# Interface mutations in a minibinder against an aminoglycoside phosphotransferase domain-containing protein

## The starting interface

The starting design was a helical, 63-residue minibinder modelled against an aminoglycoside phosphotransferase domain-containing protein from Actinomycetes. All structures and binding outcomes were predicted by computer rather than measured.

Target sequence: MNTGAAMAALRVTPRTGPGQLESRSGAGVHPVTTAGGRPAFLKVGTNRRELDFYRSADVPVRVPELLGHRDDALLLGAAGATVDVTQWTDAMWAALFADLAALHAAPPPPWAAPDPLTEAMARPDLALVHEFWGAEPDAGPLRAAMAGAGTAFVHGDCHTENITVDDGCLVFCDWQSTGSGRPSSDLALLSVRATPAGVRVPLENYPGRPELRRATLAEELAILIFQWPLYAGYNTAEGNERIRARGRLLARQFGDL

Starting design: MDYMSFDELLEALDNAESEEEIERLIKEARENGQGKWLFKILIRLAATNSKTAAAIRKILKER

Predicted complex (target, then binder):
Amino acid sequence: MNTGAAMAALRVTPRTGPGQLESRSGAGVHPVTTAGGRPAFLKVGTNRRELDFYRSADVPVRVPELLGHRDDALLLGAAGATVDVTQWTDAMWAALFADLAALHAAPPPPWAAPDPLTEAMARPDLALVHEFWGAEPDAGPLRAAMAGAGTAFVHGDCHTENITVDDGCLVFCDWQSTGSGRPSSDLALLSVRATPAGVRVPLENYPGRPELRRATLAEELAILIFQWPLYAGYNTAEGNERIRARGRLLARQFGDL
Amino acid sequence: MDYMSFDELLEALDNAESEEEIERLIKEARENGQGKWLFKILIRLAATNSKTAAAIRKILKER
């Protein structure tokens, strides 16, 4: 399907000028106006997972309102805007962790979240890992600790660029990776994605057992070691140095890796 | 131009037989406002199709 056909089928018009194909996020999301004159977003080409989520989800967190759908296009109500991670307040972090705790306690969907981290740990790009870290990692202890997280309903791509603020309330966007998975994955990614900006995510505020806290530390370290080198070249030198400092700290905390 | 869904783009890149085909698919995704999915796809393919993942990474690195 093309974007113009999706707009016609859902009776919406673009809010940006003609020829605008790249949306604000680069994830197939286009600002539109509905037939009733309301601001909305058209997400085109989403996967089956996200279509099934919006059609059936009963989650204890705010999500964009589903206004309509056609084939692989979703018409979503406007749900505020992202806030730069450096501007997040203690109250926003507390609200986020309360929401994530409620999500992780909900009955998970019948499908697994994607888990490319586990694949990367089993078949690492050792040249990229060595280039970034200067060492050969041992995935075994990290994998063992991550197993202590259990399974939960996860967002699957949980970082502040996927969270909007609408009238003081957090809204969770981009459910393309949702499913049953380790709750440590949502928590770890928040911290990884905040680190290049120099922001420490207060993960201690998430209510969890010691096994989950250890699993989250291990999962964050595993992301940094096995996945970050794949896209380090697209980040600033300063952001990458913050990642290195974070990784060394977590390695010390994990117990002399 | 018709857009591919995320799943179709992932499968097309996973099955691509040449760097030229990968470049074409990446160009089309960018033109359709889907360019940030390419990093998700890079992560998804890194362990299972390392040659294709390396080609994607190379093409995304330079503009």

The binder's N-terminal loop and the start of helix 1 lay against the target's N-terminus and V44–N47 segment. Binder G33, G35 and K36 formed backbone hydrogen bonds with the target's G26–G28 loop. Helix 3 ran past target D157, D174 and Q176 toward P116 and Y231, while helix 4 rested against target L230 and Y234. Each mutant was compared with the baseline, the best design up to that point.

## The N-terminal loop and helix 4

Y3F+K61R altered both ends of the binder. Y3 had packed against target M1, N2, V44, G45 and D72, hydrogen bonding to D72 and, through its backbone, to M1. Binder K61 had rested on target Y234. The mutant was predicted to bind far more weakly, and no reliable bound arrangement emerged. Loss of the tyrosine hydroxyl may have mattered, but its effect could not be separated from that of K61R.

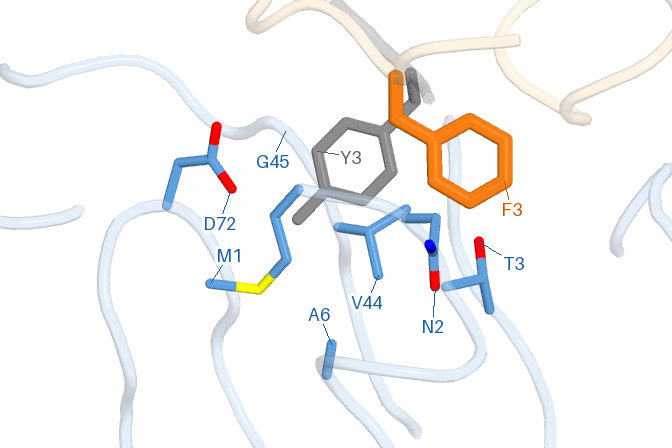
Y3F overlaid on the baseline pose, with the old side chain in gray, the new one in orange and target residues including M1, V44 and D72 in blue. These views use one predicted model apiece and draw its polar contacts as dashes; a bond that most other predictions lack is treated as absent in the text.

Y3W+D7H enlarged the same aromatic residue and replaced D7, which had touched target N47 from helix 1. The modelled interface deteriorated sharply, leaving the binder's position uncertain. An indole may have fitted the tyrosine site poorly, while histidine removed a negative charge of the kind that often stabilizes the start of a helix.

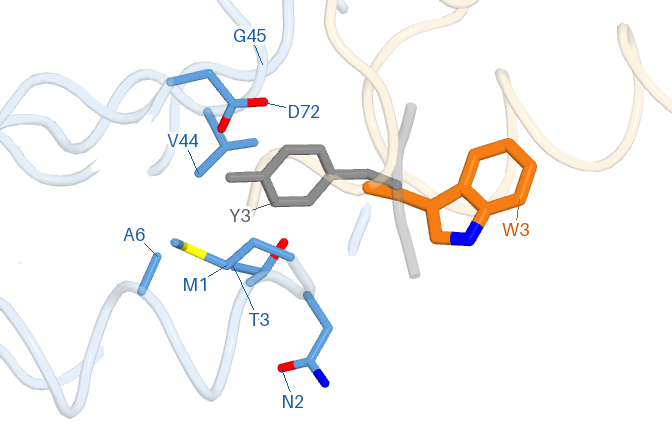
Y3W superimposed on the baseline pose, near target M1, V44 and D72.

R57I+L60A shortened two side chains in helix 4. R57 had contacted target L128 and hydrogen bonded to the L230 backbone, with its own backbone bonded to target Y234. Binder L60 had also leaned on Y234. The pair was predicted to destabilize the complex severely, and new contacts could not be assigned. Isoleucine cannot donate a side-chain hydrogen bond and alanine covers little of an aromatic ring, so either mutation could have loosened this helix.

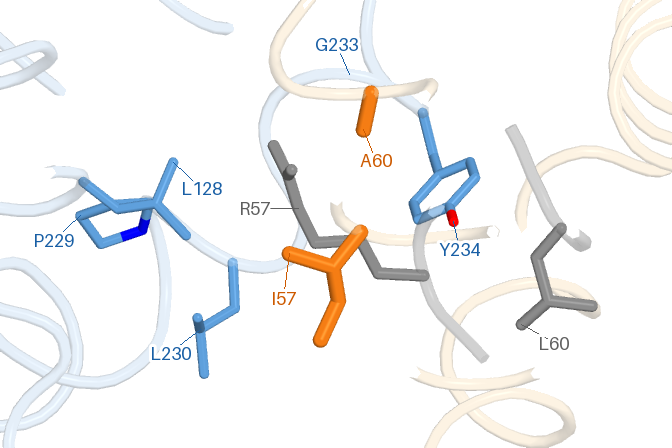
R57I+L60A beside target L128, L230 and Y234.

Y3E+Q34N placed an acid where Y3 had met target V44 and D72, and shortened Q34, which had only grazed target G26, G28, V44 and G45. Affinity was expected to fall greatly, and the binder could not be placed with confidence. Lost ring packing and repulsion from target D72 were plausible causes, although Q34N may have contributed.

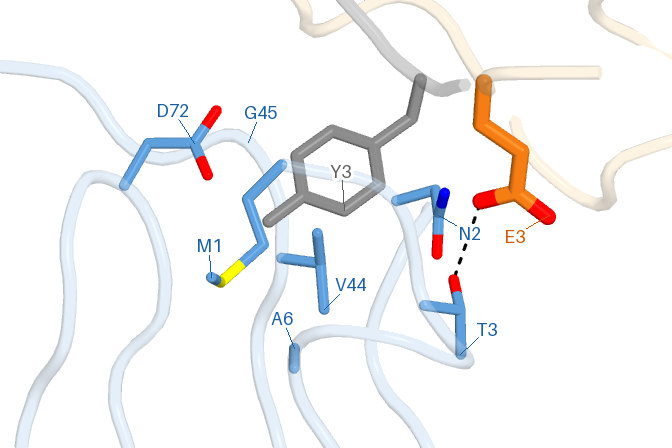
Y3E with target M1, V44, G45 and D72.

## Helix 3 and its flanking contacts

Y3F+W37D removed the hydroxyl that had bonded to target D72, along with an indole that had packed against target A27, G45 and Q176 and hydrogen bonded to Q176. This combination was predicted to be highly damaging and yielded no dependable complex. A small, charged aspartate was unlikely to fill the space left by tryptophan, but the two mutations' contributions remained unresolved.

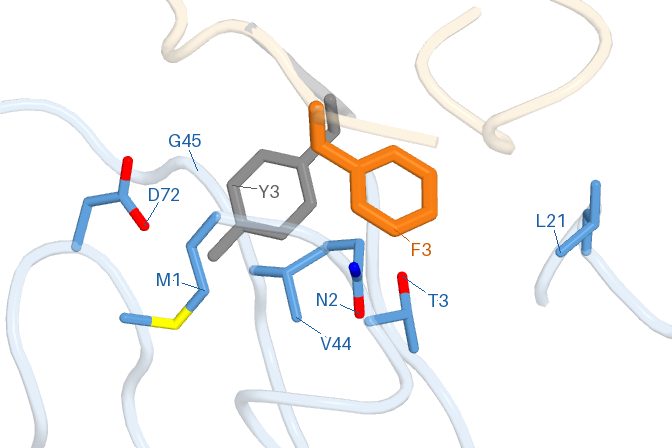
Y3F laid onto the baseline pose, with target M1, L21, V44 and D72.

F39L+K40R changed neighbouring residues of helix 3. F39 had packed against target Y234, and K40 had formed salt bridges with target D157 and D174. Much weaker binding was predicted, with no well-defined pose. Because hydrophobicity and charge were both conserved, shape may have mattered: leucine lacks a flat aromatic face, and arginine's broad tip might not fit where lysine's compact amine did.

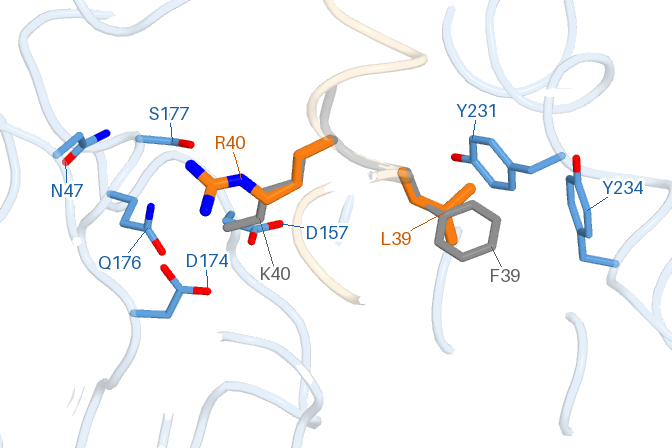
F39L+K40R overlaid on the baseline pose, near target D157, D174 and Y234.

Y3H+R57Y put a smaller ring at the position that had contacted target V44 and D72, and replaced the arginine that had reached target L128 and L230. The modelled interface deteriorated greatly, and its geometry became unreliable. Histidine may have offered too little packing surface, and a rigid tyrosine may have missed the backbone oxygen reached by arginine.

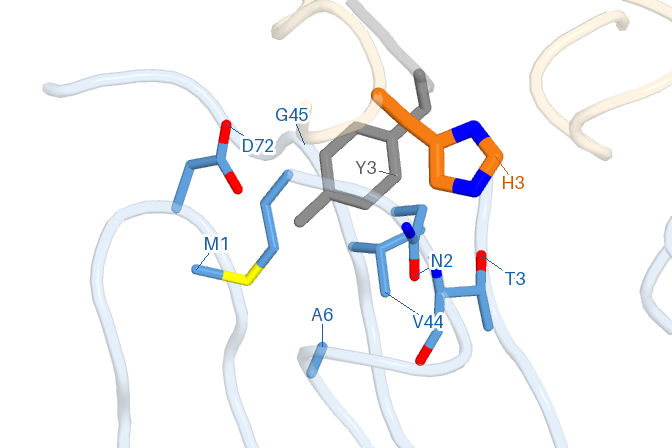
Y3H on the baseline pose, beside target M1, V44 and D72.

S5Y+F6S changed the entrance to helix 1, where S5 had touched target G45, and F6 had packed against target N47 while bonding backbone to backbone with G45. These mutations were expected to reduce affinity substantially. No trustworthy contacts were obtained. Tyrosine might have crowded the close approach to the target backbone, while serine gave up the phenyl ring's packing.

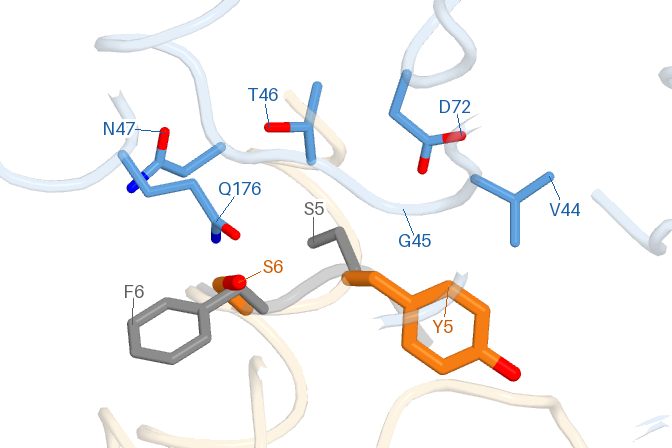
S5Y+F6S superimposed on the baseline pose, with target G45, T46 and N47.

## Contacts around the target's prolines and glycine-rich loop

Y3R+R44H replaced the tyrosine beside target V44 and D72, as well as the helix 3 arginine that had lain against target P114. The complex was predicted to be strongly destabilized, and no clear binding mode remained. A possible charge pair with target D72 apparently did not offset the loss of aromatic packing, the shorter reach at binder position 44, or both.

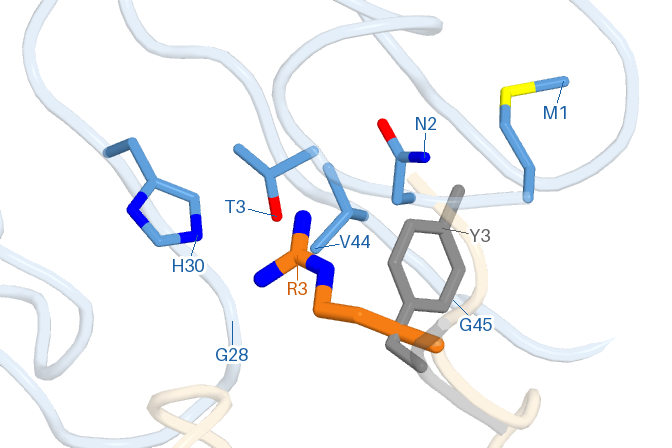
Y3R laid onto the baseline pose, near target M1, H30 and V44.

M1Q+R44A changed the binder's first residue, which had only brushed target N2, and truncated the arginine contacting target P114. The mutant was predicted to bind much more weakly and lacked a credible pose. Lost proline packing seemed the simpler explanation, given the marginal contact of binder M1, but neither mutation was tested alone.

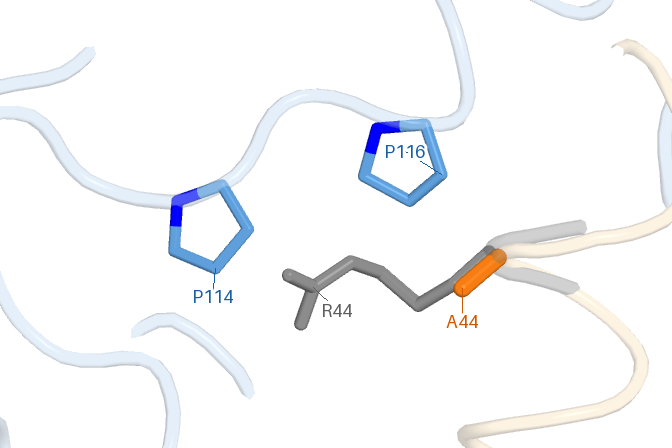
R44A with target P114 and P116.

Y3L+G33D removed the ring next to target V44 and D72 and added a side chain to G33, whose backbone had hydrogen bonded to target A27 and G28. The pair was predicted to be severely damaging, with the binder's placement unresolved. Leucine may have been a poor substitute for the ring, and aspartate may have strained a turn that relied on glycine's flexibility.

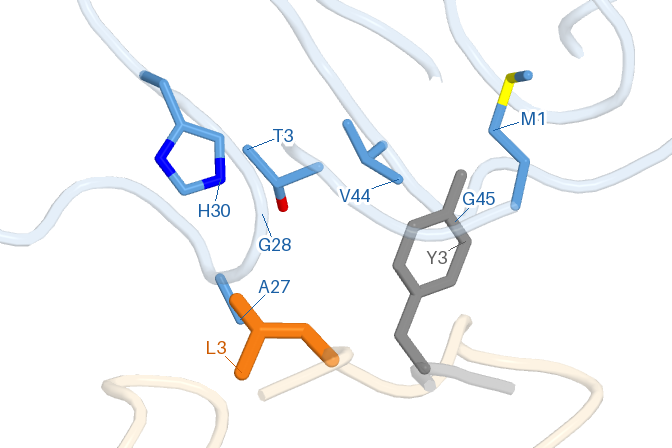
Y3L among target M1, A27, G28 and V44.

R44Y+K58R, still made on the starting design, placed an aromatic ring at the contact with target P114 and changed a helix 4 lysine that had no persistent target partner. The modelled interface improved, and this mutant became the baseline. Y44 packed against target P114 and P116 and hydrogen bonded to target S177, whereas R58 remained without a stable contact. Aromatic faces pack well on proline rings, making Y44 a plausible source of the gain, although an indirect effect of K58R was not excluded.

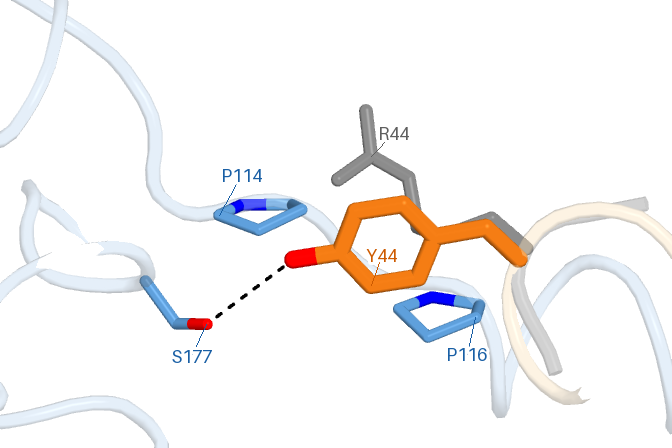
R44Y with target P114, P116 and S177.

On that background, G33R+L42F replaced the glycine bonded to target A27 and G28 and enlarged a leucine that had scarcely reached target L230. A large reduction in affinity was expected, and the pair was not kept. R33 retained the backbone bond to target G28 and touched H30, but lost the bond to A27. Binder F42 and I43 gained packing on target L230, while binder R57 lost it, and binder K36 lost its packing and hydrogen bond with target S25. The added bulk may thus have created contacts at the expense of more useful ones. As with G33D, distortion of the glycine turn was also possible.

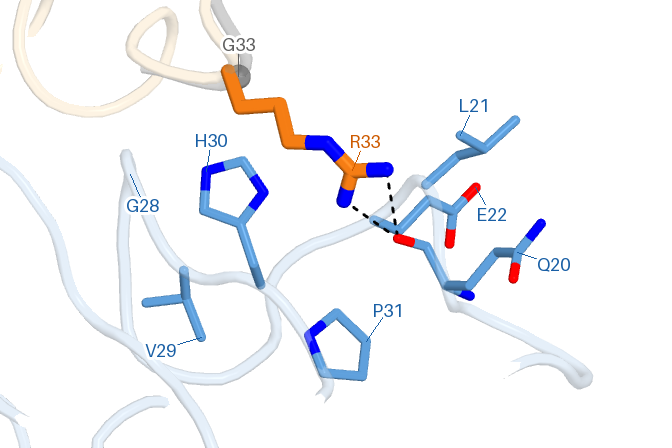
G33R near target G28, V29 and H30.

## The face of helix 3 and the outer contacts

K40I+L60M removed the lysine paired with target D157 and D174 and altered the leucine resting on target Y234. The mutations were predicted to destabilize the complex greatly, and no convincing arrangement was found. Isoleucine could not compensate the acidic side chains. Together with the K40R mutant, this suggested a need for both the charge and the shape of lysine, though each mutant carried a second change.

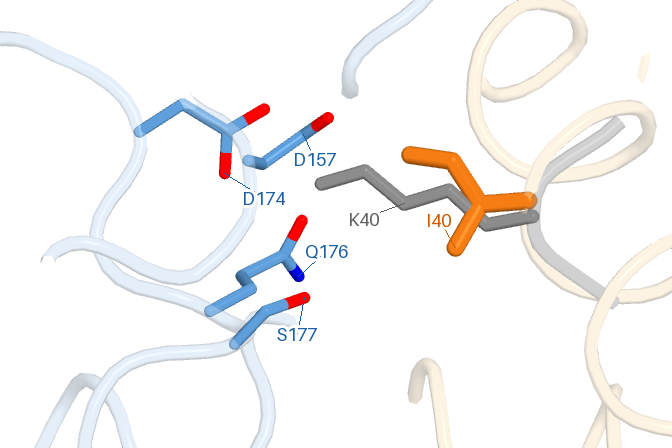
K40I overlaid on the baseline pose, beside target D157, D174 and Q176.

Y3F+R58I again deleted the hydroxyl directed at target D72, this time alongside a residue with no lasting target contact. Predicted binding was far weaker, and the pose was indeterminate. This strengthened the case for tyrosine at binder position 3, although β-branched isoleucine could also have disturbed helix 4.

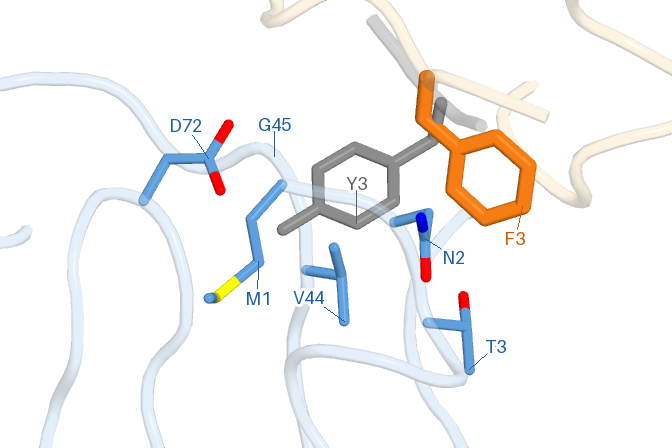
Y3F with target M1, N2, V44 and D72.

I43M+T48R replaced an isoleucine that had packed against target P116 and Y231 and a threonine at the fringe of target E119 and R123. The mutant was predicted to bind more tightly, and both mutations were retained. M43 kept the contact with target P116, reached Q227 and formed a backbone hydrogen bond to Y231, while binder R48 found no consistent partner. Binder F39 gained packing and a backbone hydrogen bond with target Y231, and binder Y3 gained contact with target T3. Flexible, unbranched methionine may have let helix 3 settle more closely, but arginine also favors helices more than threonine does, so the benefit could not be assigned to either alone.

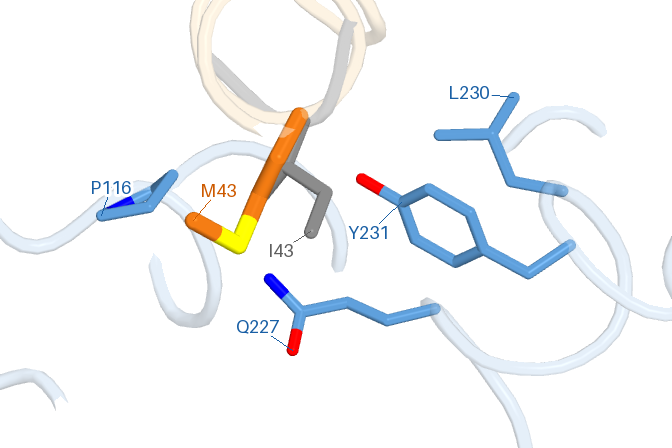
I43M with target P116, Q227, L230 and Y231.

## The interface as a whole

The best design carried I43M+R44Y+T48R+K58R and was predicted to bind far more tightly than the starting design, with a confidently modelled interface.

Final design: MDYMSFDELLEALDNAESEEEIERLIKEARENGQGKWLFKILMYLAARNSKTAAAIRRILKER

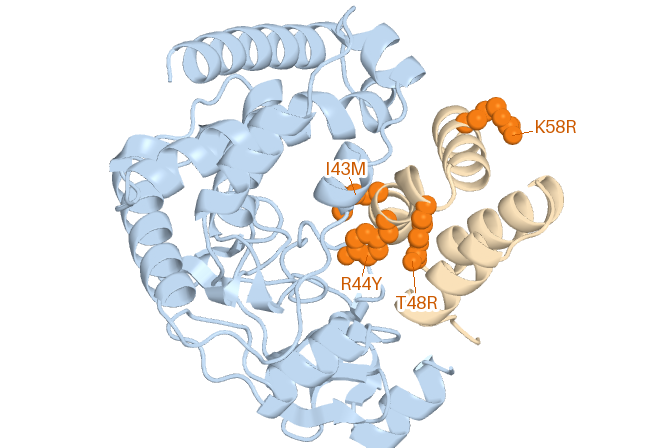
The final complex, with the target in pale blue, the binder in pale orange and side chains that differ from the start as orange spheres.

The predictions favored an interface centred on helix 3, with tryptophan at binder position 37 against target A27 and Q176, and lysine at 40 for target D157 and D174. They also favored an aromatic residue at 39 against target Y231 and Y234, a flexible hydrophobic chain at 43, and a large ring with a polar tip at 44 to cover target P114 and P116 and reach S177. In helix 4, arginine at 57 supplied a hydrogen bond to the target L230 backbone, while binder L60 and K61 covered target Y234.

Elsewhere, the predictions favored preserving the backbone pairing around binder F6 and G33 and keeping tyrosine at position 3. The final model did not clearly retain that tyrosine's bond to target D72, so the contacts did not fully explain this preference. Changes to avoid included replacing Y3 or K40, adding bulk at 5 or 33, and trimming the side chains at 37, 44, 57 or 60. Because every mutation was made as part of a pair, these position-specific preferences remained inferences.